A helical minibinder on the strands of a Hint domain

The surface this binder covers is a spread of beta strands with a loop along one edge, where acidic side chains lie beside aromatic and greasy ones. It belongs to a Hedgehog/Intein (Hint) domain-containing protein from Alphaproteobacteria. Nothing here is measured in a lab: the structures and binding effects are all computational predictions.

The target sequence: MKRSSRASMRHLGVLRGDGTLRCHDVVLGSARYEIDGYCTRPGEVIGSGEICMAPAELATAVGRRDLELTTEDGRVLALRFSGSRFDSRASTAHADILAGLPAEDEWRR

The starting minibinder, 68 residues long: NLPFSQLSNKEKVRQYLIAASRVFKLMALARGDGRLYAELERINDELMEGAAESYPRYKADEARAQQQ

Co-folded model of the target and the binder:
Amino acid sequence: MKRSSRASMRHLGVLRGDGTLRCHDVVLGSARYEIDGYCTRPGEVIGSGEICMAPAELATAVGRRDLELTTEDGRVLALRFSGSRFDSRASTAHADILAGLPAEDEWRR
Amino acid sequence: NLPFSQLSNKEKVRQYLIAASRVFKLMALARGDGRLYAELERINDELMEGAAESYPRYKADEARAQQQ
């Protein structure tokens, strides 16, 4: 049995709050977010989380490119909704964070 | 609807990380119970290992798609 994992993906922390989702400079709606950050190797940070919005607003946002979320404290995260299941009544969708995450050493512990 | 083994590597990473996040939240609730905390931590480690195994395969899939 292996004594240590060769694969390492370390949880760094969570960005949580209420923000604003935009496409370019057009506001799509208010969004509650909960985004986990992970270190995949030294210096590489990825983010994965959930975005909660009014269903009508979320429906207009899913599938779009060039989405940006402004977090409660003003950080701008580029994101893209991911997931294969469509539910027009959904108020929550999973997003991959493309850019804007805190560096590995900037997450709260 | 698809069995886990039939999910794309991207979807596998997504499912592992969602599950790990939820177990991590349970760990916070279990801080007063060392045995429960340790068991949840072991489960979280297994989920994170699954994500770490699937992640390079997902990136390889992306690289192949970009060659088109």

The binder's first helix lies across the target's E34, D36, Y38, E50 and H94, while its second meets the loop around target M9 and reaches T40 and I46. Each mutant is built on the baseline, meaning the best design so far, and compared with it.

Is it true that K10->F and the baseline bind about equally? No, the mutant is predicted to bind worse. The lysine, in the first helix, only grazes target D96, and with phenylalanine the binder has no reliable placement. Losing a positive charge near that acid may matter, though so faint a contact explains little.

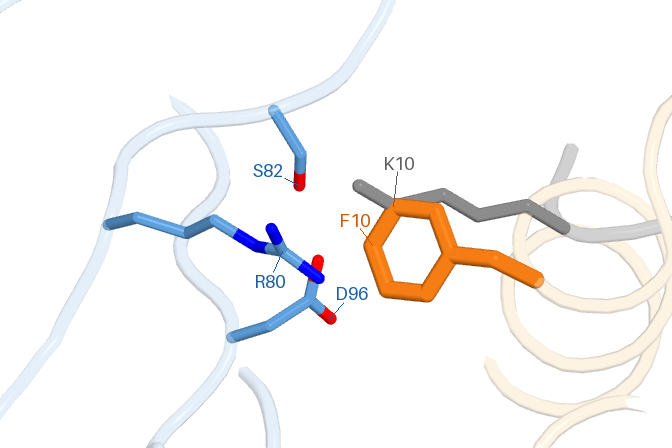
K10->F near target R80, S82 and D96, with the old side chain in gray, the new one in orange and the target's residues in blue. The close-ups each come from a single predicted structure, whose polar contacts are dashed; only those that persist from model to model count as bonds in the text.

What do I18->Y, S21->A and E49->G together do to the bound state? They are predicted to destabilise it. In the first helix, I18 rests on target H94 and S21 hydrogen-bonds to target D36; in the second, E49 touches target S5. The mutant's position is uncertain, and no single mutation can be blamed.

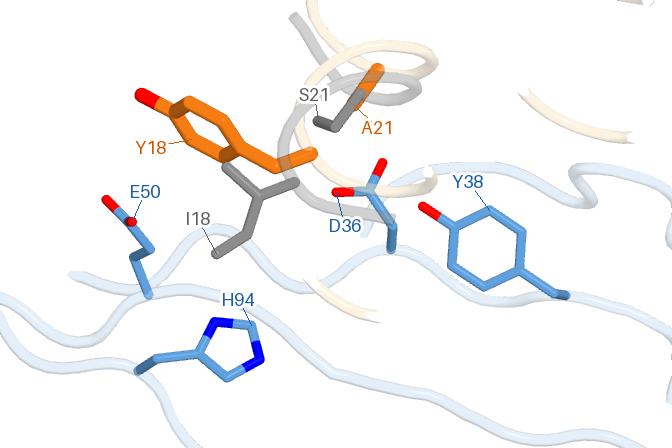
I18->Y and S21->A with target D36, Y38, E50 and H94.

Does A51->Q undermine what the baseline does well? Yes, predicted binding falls sharply. This second-helix alanine sits against target M9, and with glutamine no convincing complex emerges. There is probably too little room for a longer, polar side chain.

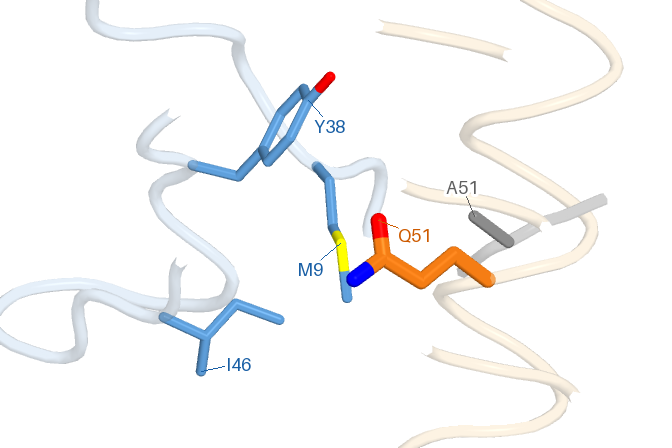
A51->Q beside target M9, Y38 and I46.

Would skipping R22->Q mean missing a better binder? No, predicted binding declines. The first-helix arginine forms a salt bridge with target E50, which neutral glutamine cannot do, and the mutant's placement is unclear. This baseline seems to need a positive charge facing that acid.

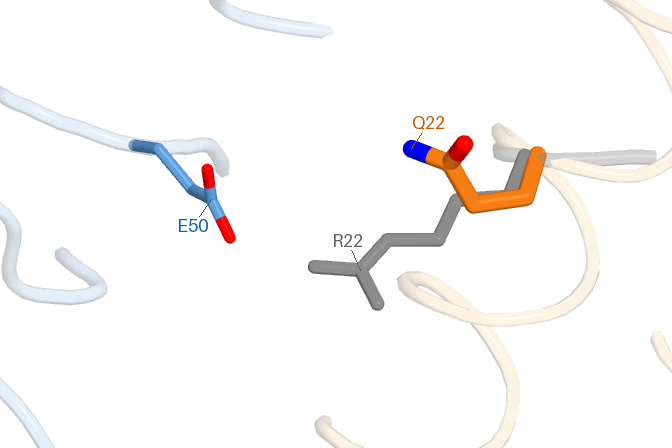
R22->Q with target E50.

True or false: does L17->Q bind about as well as the baseline? False, its computed binding is far worse. L17 in the first helix lies against the ring of target Y38, while the glutamine mutant finds no dependable fit. A polar amide is likely a poor substitute for that greasy contact.

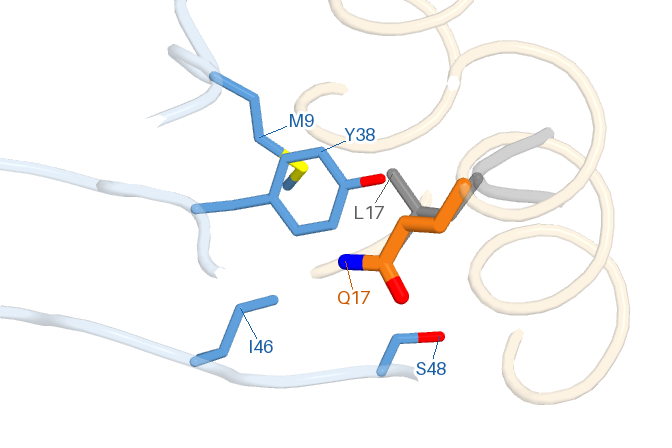
L17->Q laid onto the earlier design's pose, with target M9, Y38, I46 and S48.

How does K25->R affect the bound state? The modelled complex is stabilised. The first-helix lysine leans on target E34 and pairs with its charge; arginine does the same and also bridges to target D36. The binder shifts, and its S21 gains a hydrogen bond to target Y38. Arginine's broad charged tip plausibly suits neighbouring acids. K25->R joins the baseline.

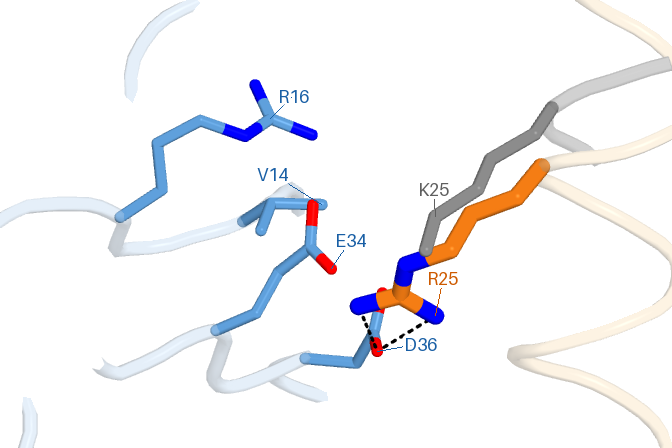
K25->R with target V14, R16, E34 and D36.

Does F24->R undercut the baseline? No, it builds on it, with a large predicted gain. Phenylalanine at this first-helix position touches only target H11. Arginine keeps that contact, lies against and hydrogen-bonds to target Y38, and forms a salt bridge with target D36. This apparently outweighs losing the links from binder S21, R25 and Y55 to target Y38, D36 and E44, respectively. F24->R is carried forward.

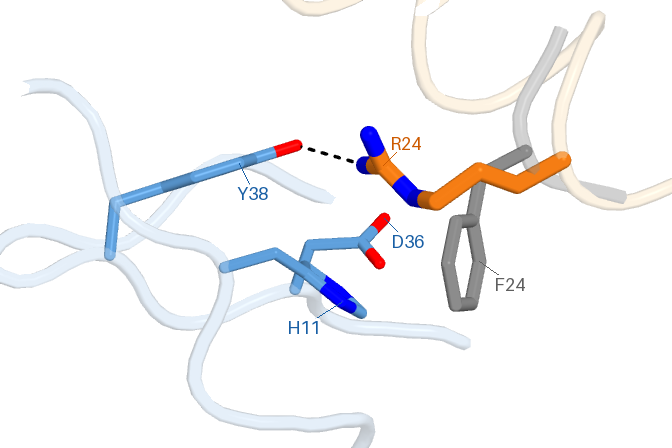
F24->R with target H11, D36 and Y38.

Would passing over K10->F, S21->R and D33->N together cost us a better binder? No, this mutant is expected to bind worse. In the first helix, F10 trades a brush with target D96 for contact with S82, and R21 replaces a hydrogen bond to target D36 with salt bridges to D36 and E50. Binder loop position 33 has no lasting contact either way. Meanwhile, binder R14 loses its bonds to target S82 and D96, and binder R22 loses target E50. New contacts can come at the expense of old ones.

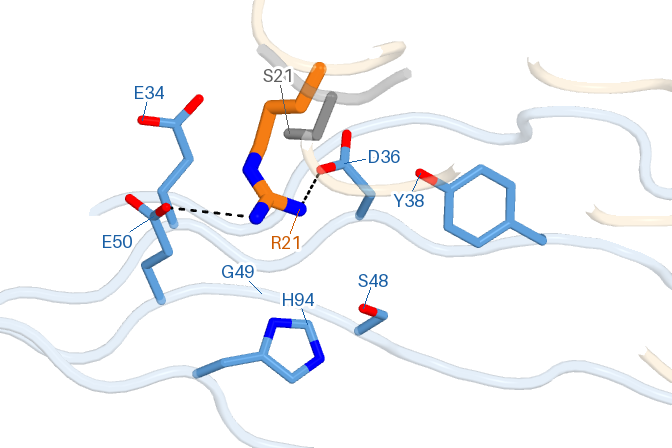
S21->R among target E34, D36, Y38, S48, G49, E50 and H94.

Is E11->P about equal to the baseline? No, it is predicted to be far worse. Neither residue holds on to the target, yet the binder shifts. Proline lacks the backbone hydrogen that a helix relies on, so it probably distorts the first helix.

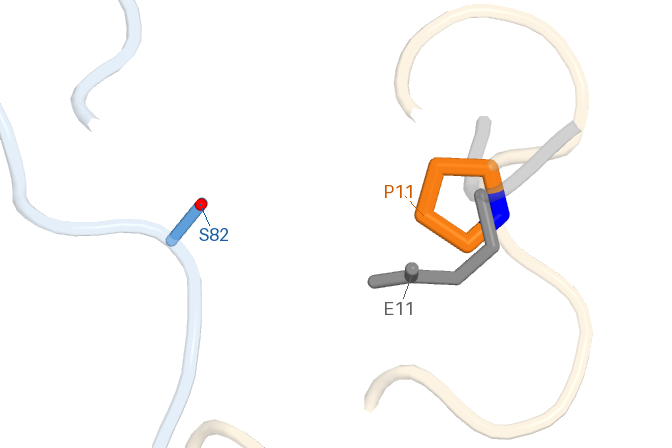
E11->P near target S82.

What is the joint effect of I18->Y, R25->Y and M48->V on the complex? It is strongly destabilised in the prediction. In the first helix, position 18 moves from target H94 to E50, and position 25 gives up the salt bridges it now makes with target E34 and E50. In the second, valine still touches target M9 and Y38 as methionine does. Binder R22 switches from target E50 to E34, and binder R14 and L17 lose target S82 and S48, respectively. The missing charge is a plausible cause, but it is not isolated.

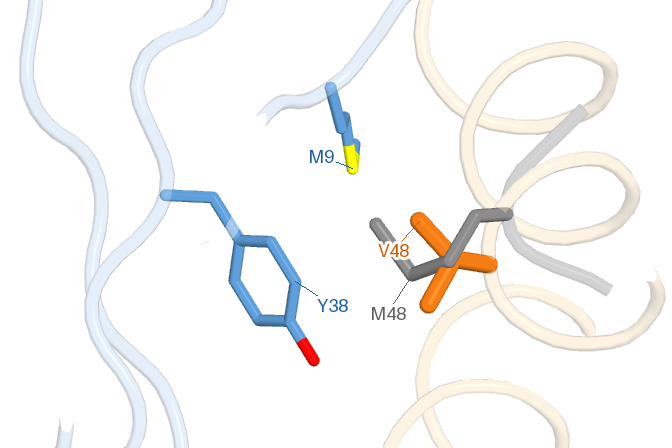
M48->V with target M9 and Y38.

Do V13->A, R24->E and R57->Q weaken the baseline? Yes, predicted binding drops steeply. V13 in the first helix and R57 in the second make no steady contact, whereas R24 engages target H11, D36 and Y38. The mutant has no trustworthy placement. Repulsion between the new glutamate and target D36 is the likeliest reason, though the other mutations may contribute.

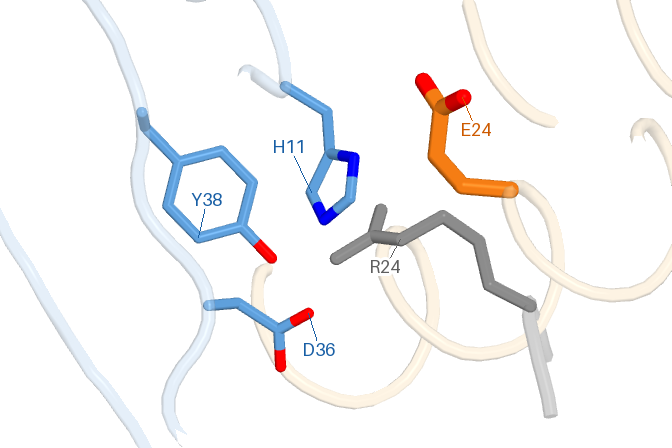
R24->E with target H11, D36 and Y38.

Would leaving out Y55->R mean overlooking a better binder? No, computed binding is much poorer. The second-helix tyrosine covers target M9, T40 and I46, and with arginine the complex is poorly defined. That largely nonpolar patch seems to prefer a ring to a charge.

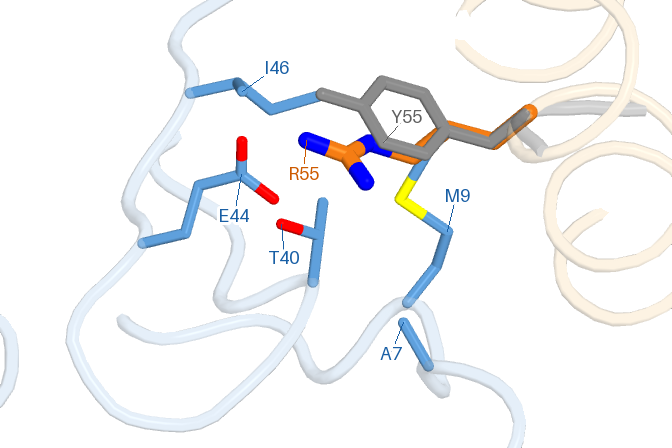
Y55->R laid onto the earlier design's pose, with target A7, M9, T40, E44 and I46.

Does a mutant with E11->H, R22->E and R25->D match the baseline? No, it is predicted to fall far short. Of these first-helix positions, 11 stays out of contact, 22 loses its salt bridge to target E50, and 25 swaps bridges to target E34 and E50 for a like charge beside E34. Binder R14 also loses its hydrogen bond to target S82. Acids facing acids probably account for much of the loss.

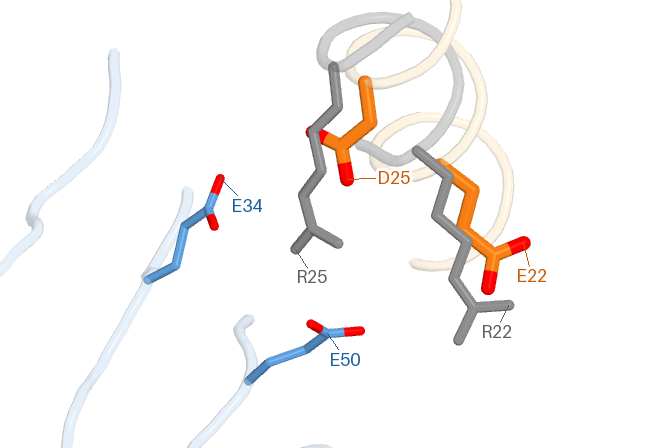
R25->D and R22->E with target E34 and E50.

Where does Y55->K leave the bound state? It is greatly destabilised in the model. The binder docks differently, with this second-helix position leaving target M9, T40 and I46 for a salt bridge to D36 and hydrogen bonds to S48. As with arginine, a charge seems unable to do the ring's job of anchoring this end.

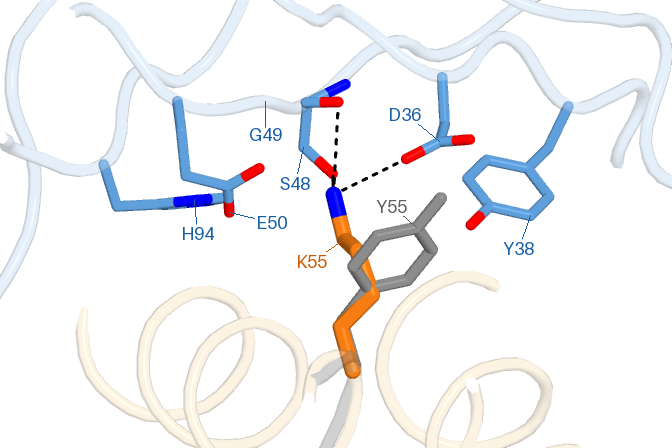
Y55->K with the old binder laid onto the new pose, among target D36, Y38, S48, G49, E50 and H94.

Does L17->K work against the baseline? Yes, the predicted loss is large. Leucine in the first helix nestles against target Y38 and S48. Lysine touches target M9 and Y38 and hydrogen-bonds to S48, while binder R14 loses its salt bridge to target D96. Taken with the glutamine result, this suggests that burying a polar group here costs more than a hydrogen bond repays.

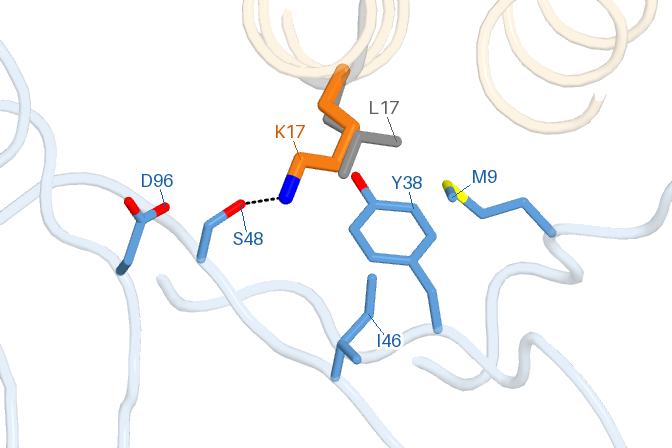
L17->K with target M9, Y38, I46, S48 and D96.

Would setting aside S21->R, R22->Q and N44->F together mean missing a better binder? Yes, predicted binding improves. In the first helix, R21 turns serine's hydrogen bond to target D36 into a salt bridge, hydrogen-bonds to target S48 and H94, and lies along G49 and E50. Q22 gives up the salt bridge to target E50 and barely reaches it. In the second helix, F44 meets target H11 where asparagine makes no steady contact. Binder M48 gains a backbone hydrogen bond with target M9, and binder Y55 regains target E44, though binder R24 lets go of target Y38.

R22->Q fares worse alone, and S21->R appears in an earlier losing combination, so context seems to matter. Perhaps R21 makes the neighbouring charge dispensable, but credit belongs to the set. All three mutations enter the baseline.

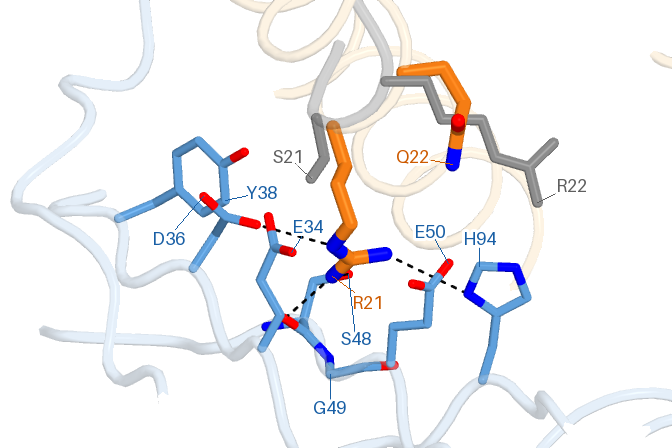
S21->R and R22->Q among target E34, D36, Y38, S48, G49, E50 and H94.

Do S54->A and the baseline bind about equally? Yes, the predictions are about level. Neither side chain at this second-helix position engages the target, so the hydroxyl appears unnecessary. The baseline stays as it is.

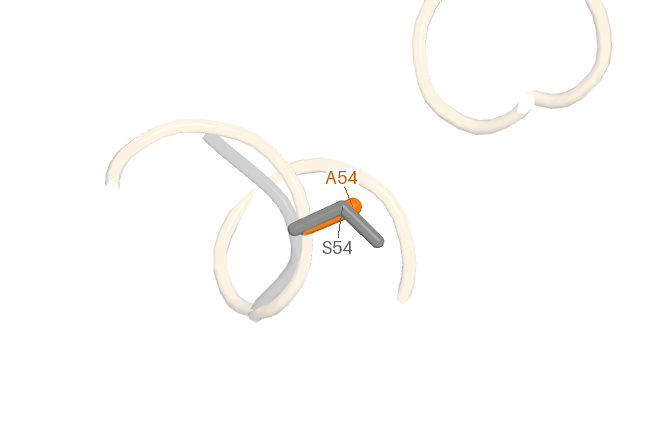
S54->A, with no target residue close enough to be drawn.

How does the bound state respond to Q15->E? It is essentially unaltered in the model. This first-helix position has no persistent target contact before or after, which may be why the added charge is tolerated. The baseline keeps glutamine.

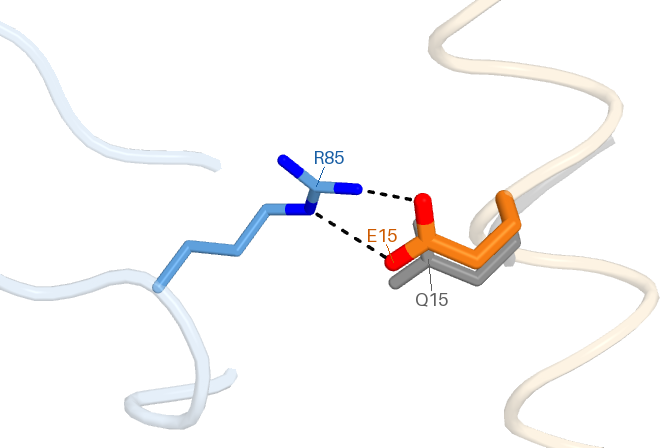
Q15->E with target R85.

Does E53->I erode what the baseline does well? No, its predicted binding keeps pace. The second-helix glutamate only skims target R6 and isoleucine makes no steady contact, so little seems to be at stake. The mutation is not retained.

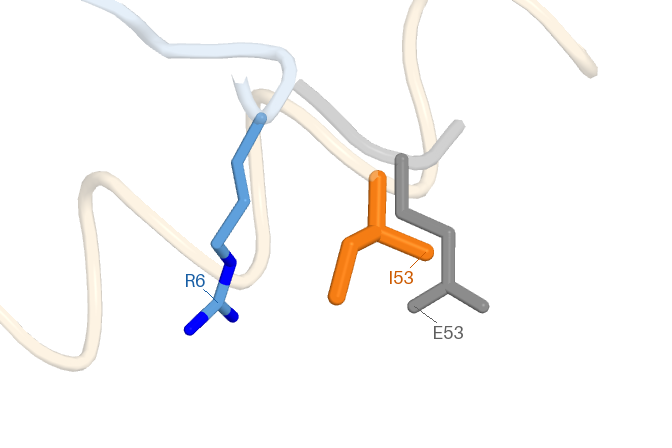
E53->I near target R6.

The best design overall carries S21->R, R22->Q, F24->R, K25->R and N44->F. It is predicted to bind far better than the start, with a confidently modelled interface.

Its sequence: NLPFSQLSNKEKVRQYLIAARQVRRLMALARGDGRLYAELERIFDELMEGAAESYPRYKADEARAQQQ

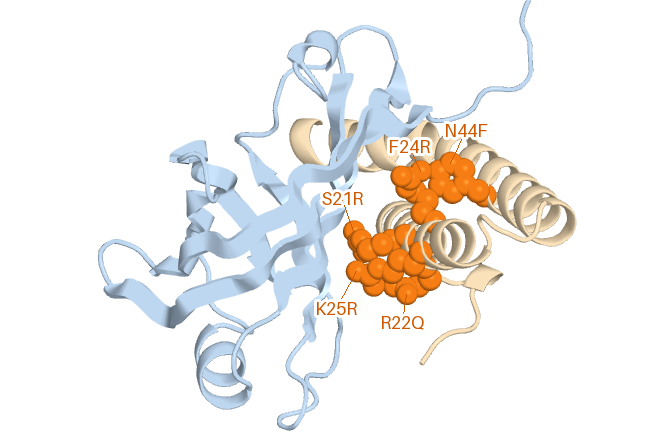
The whole final complex, with the target in pale blue, the binder in pale orange and side chains that differ from the start as orange spheres.

What does this target want from a binder? The predictions favor arginines on the first helix facing its acids: R14 at target D96, R21 at D36, and R25 at E34 and E50. Arginine is also favored at binder position 24, although in the final complex it only rests on target H11, as does binder F44. Alongside these, the models favor nonpolar contact, with L17 on target Y38, I18 on H94, and M48 on M9 and Y38. The second helix fits closely through small A51 and A52 against the target's loop, and through the Y55 ring over target M9, T40 and I46.

The predictions argue against polar or charged replacements for binder L17, positive charges in place of Y55, a longer side chain at 51, and proline at 11. Combinations that put acids at binder positions 22, 24 or 25 also fare badly, while the substitutions tried at 15, 53 and 54 make little predicted difference.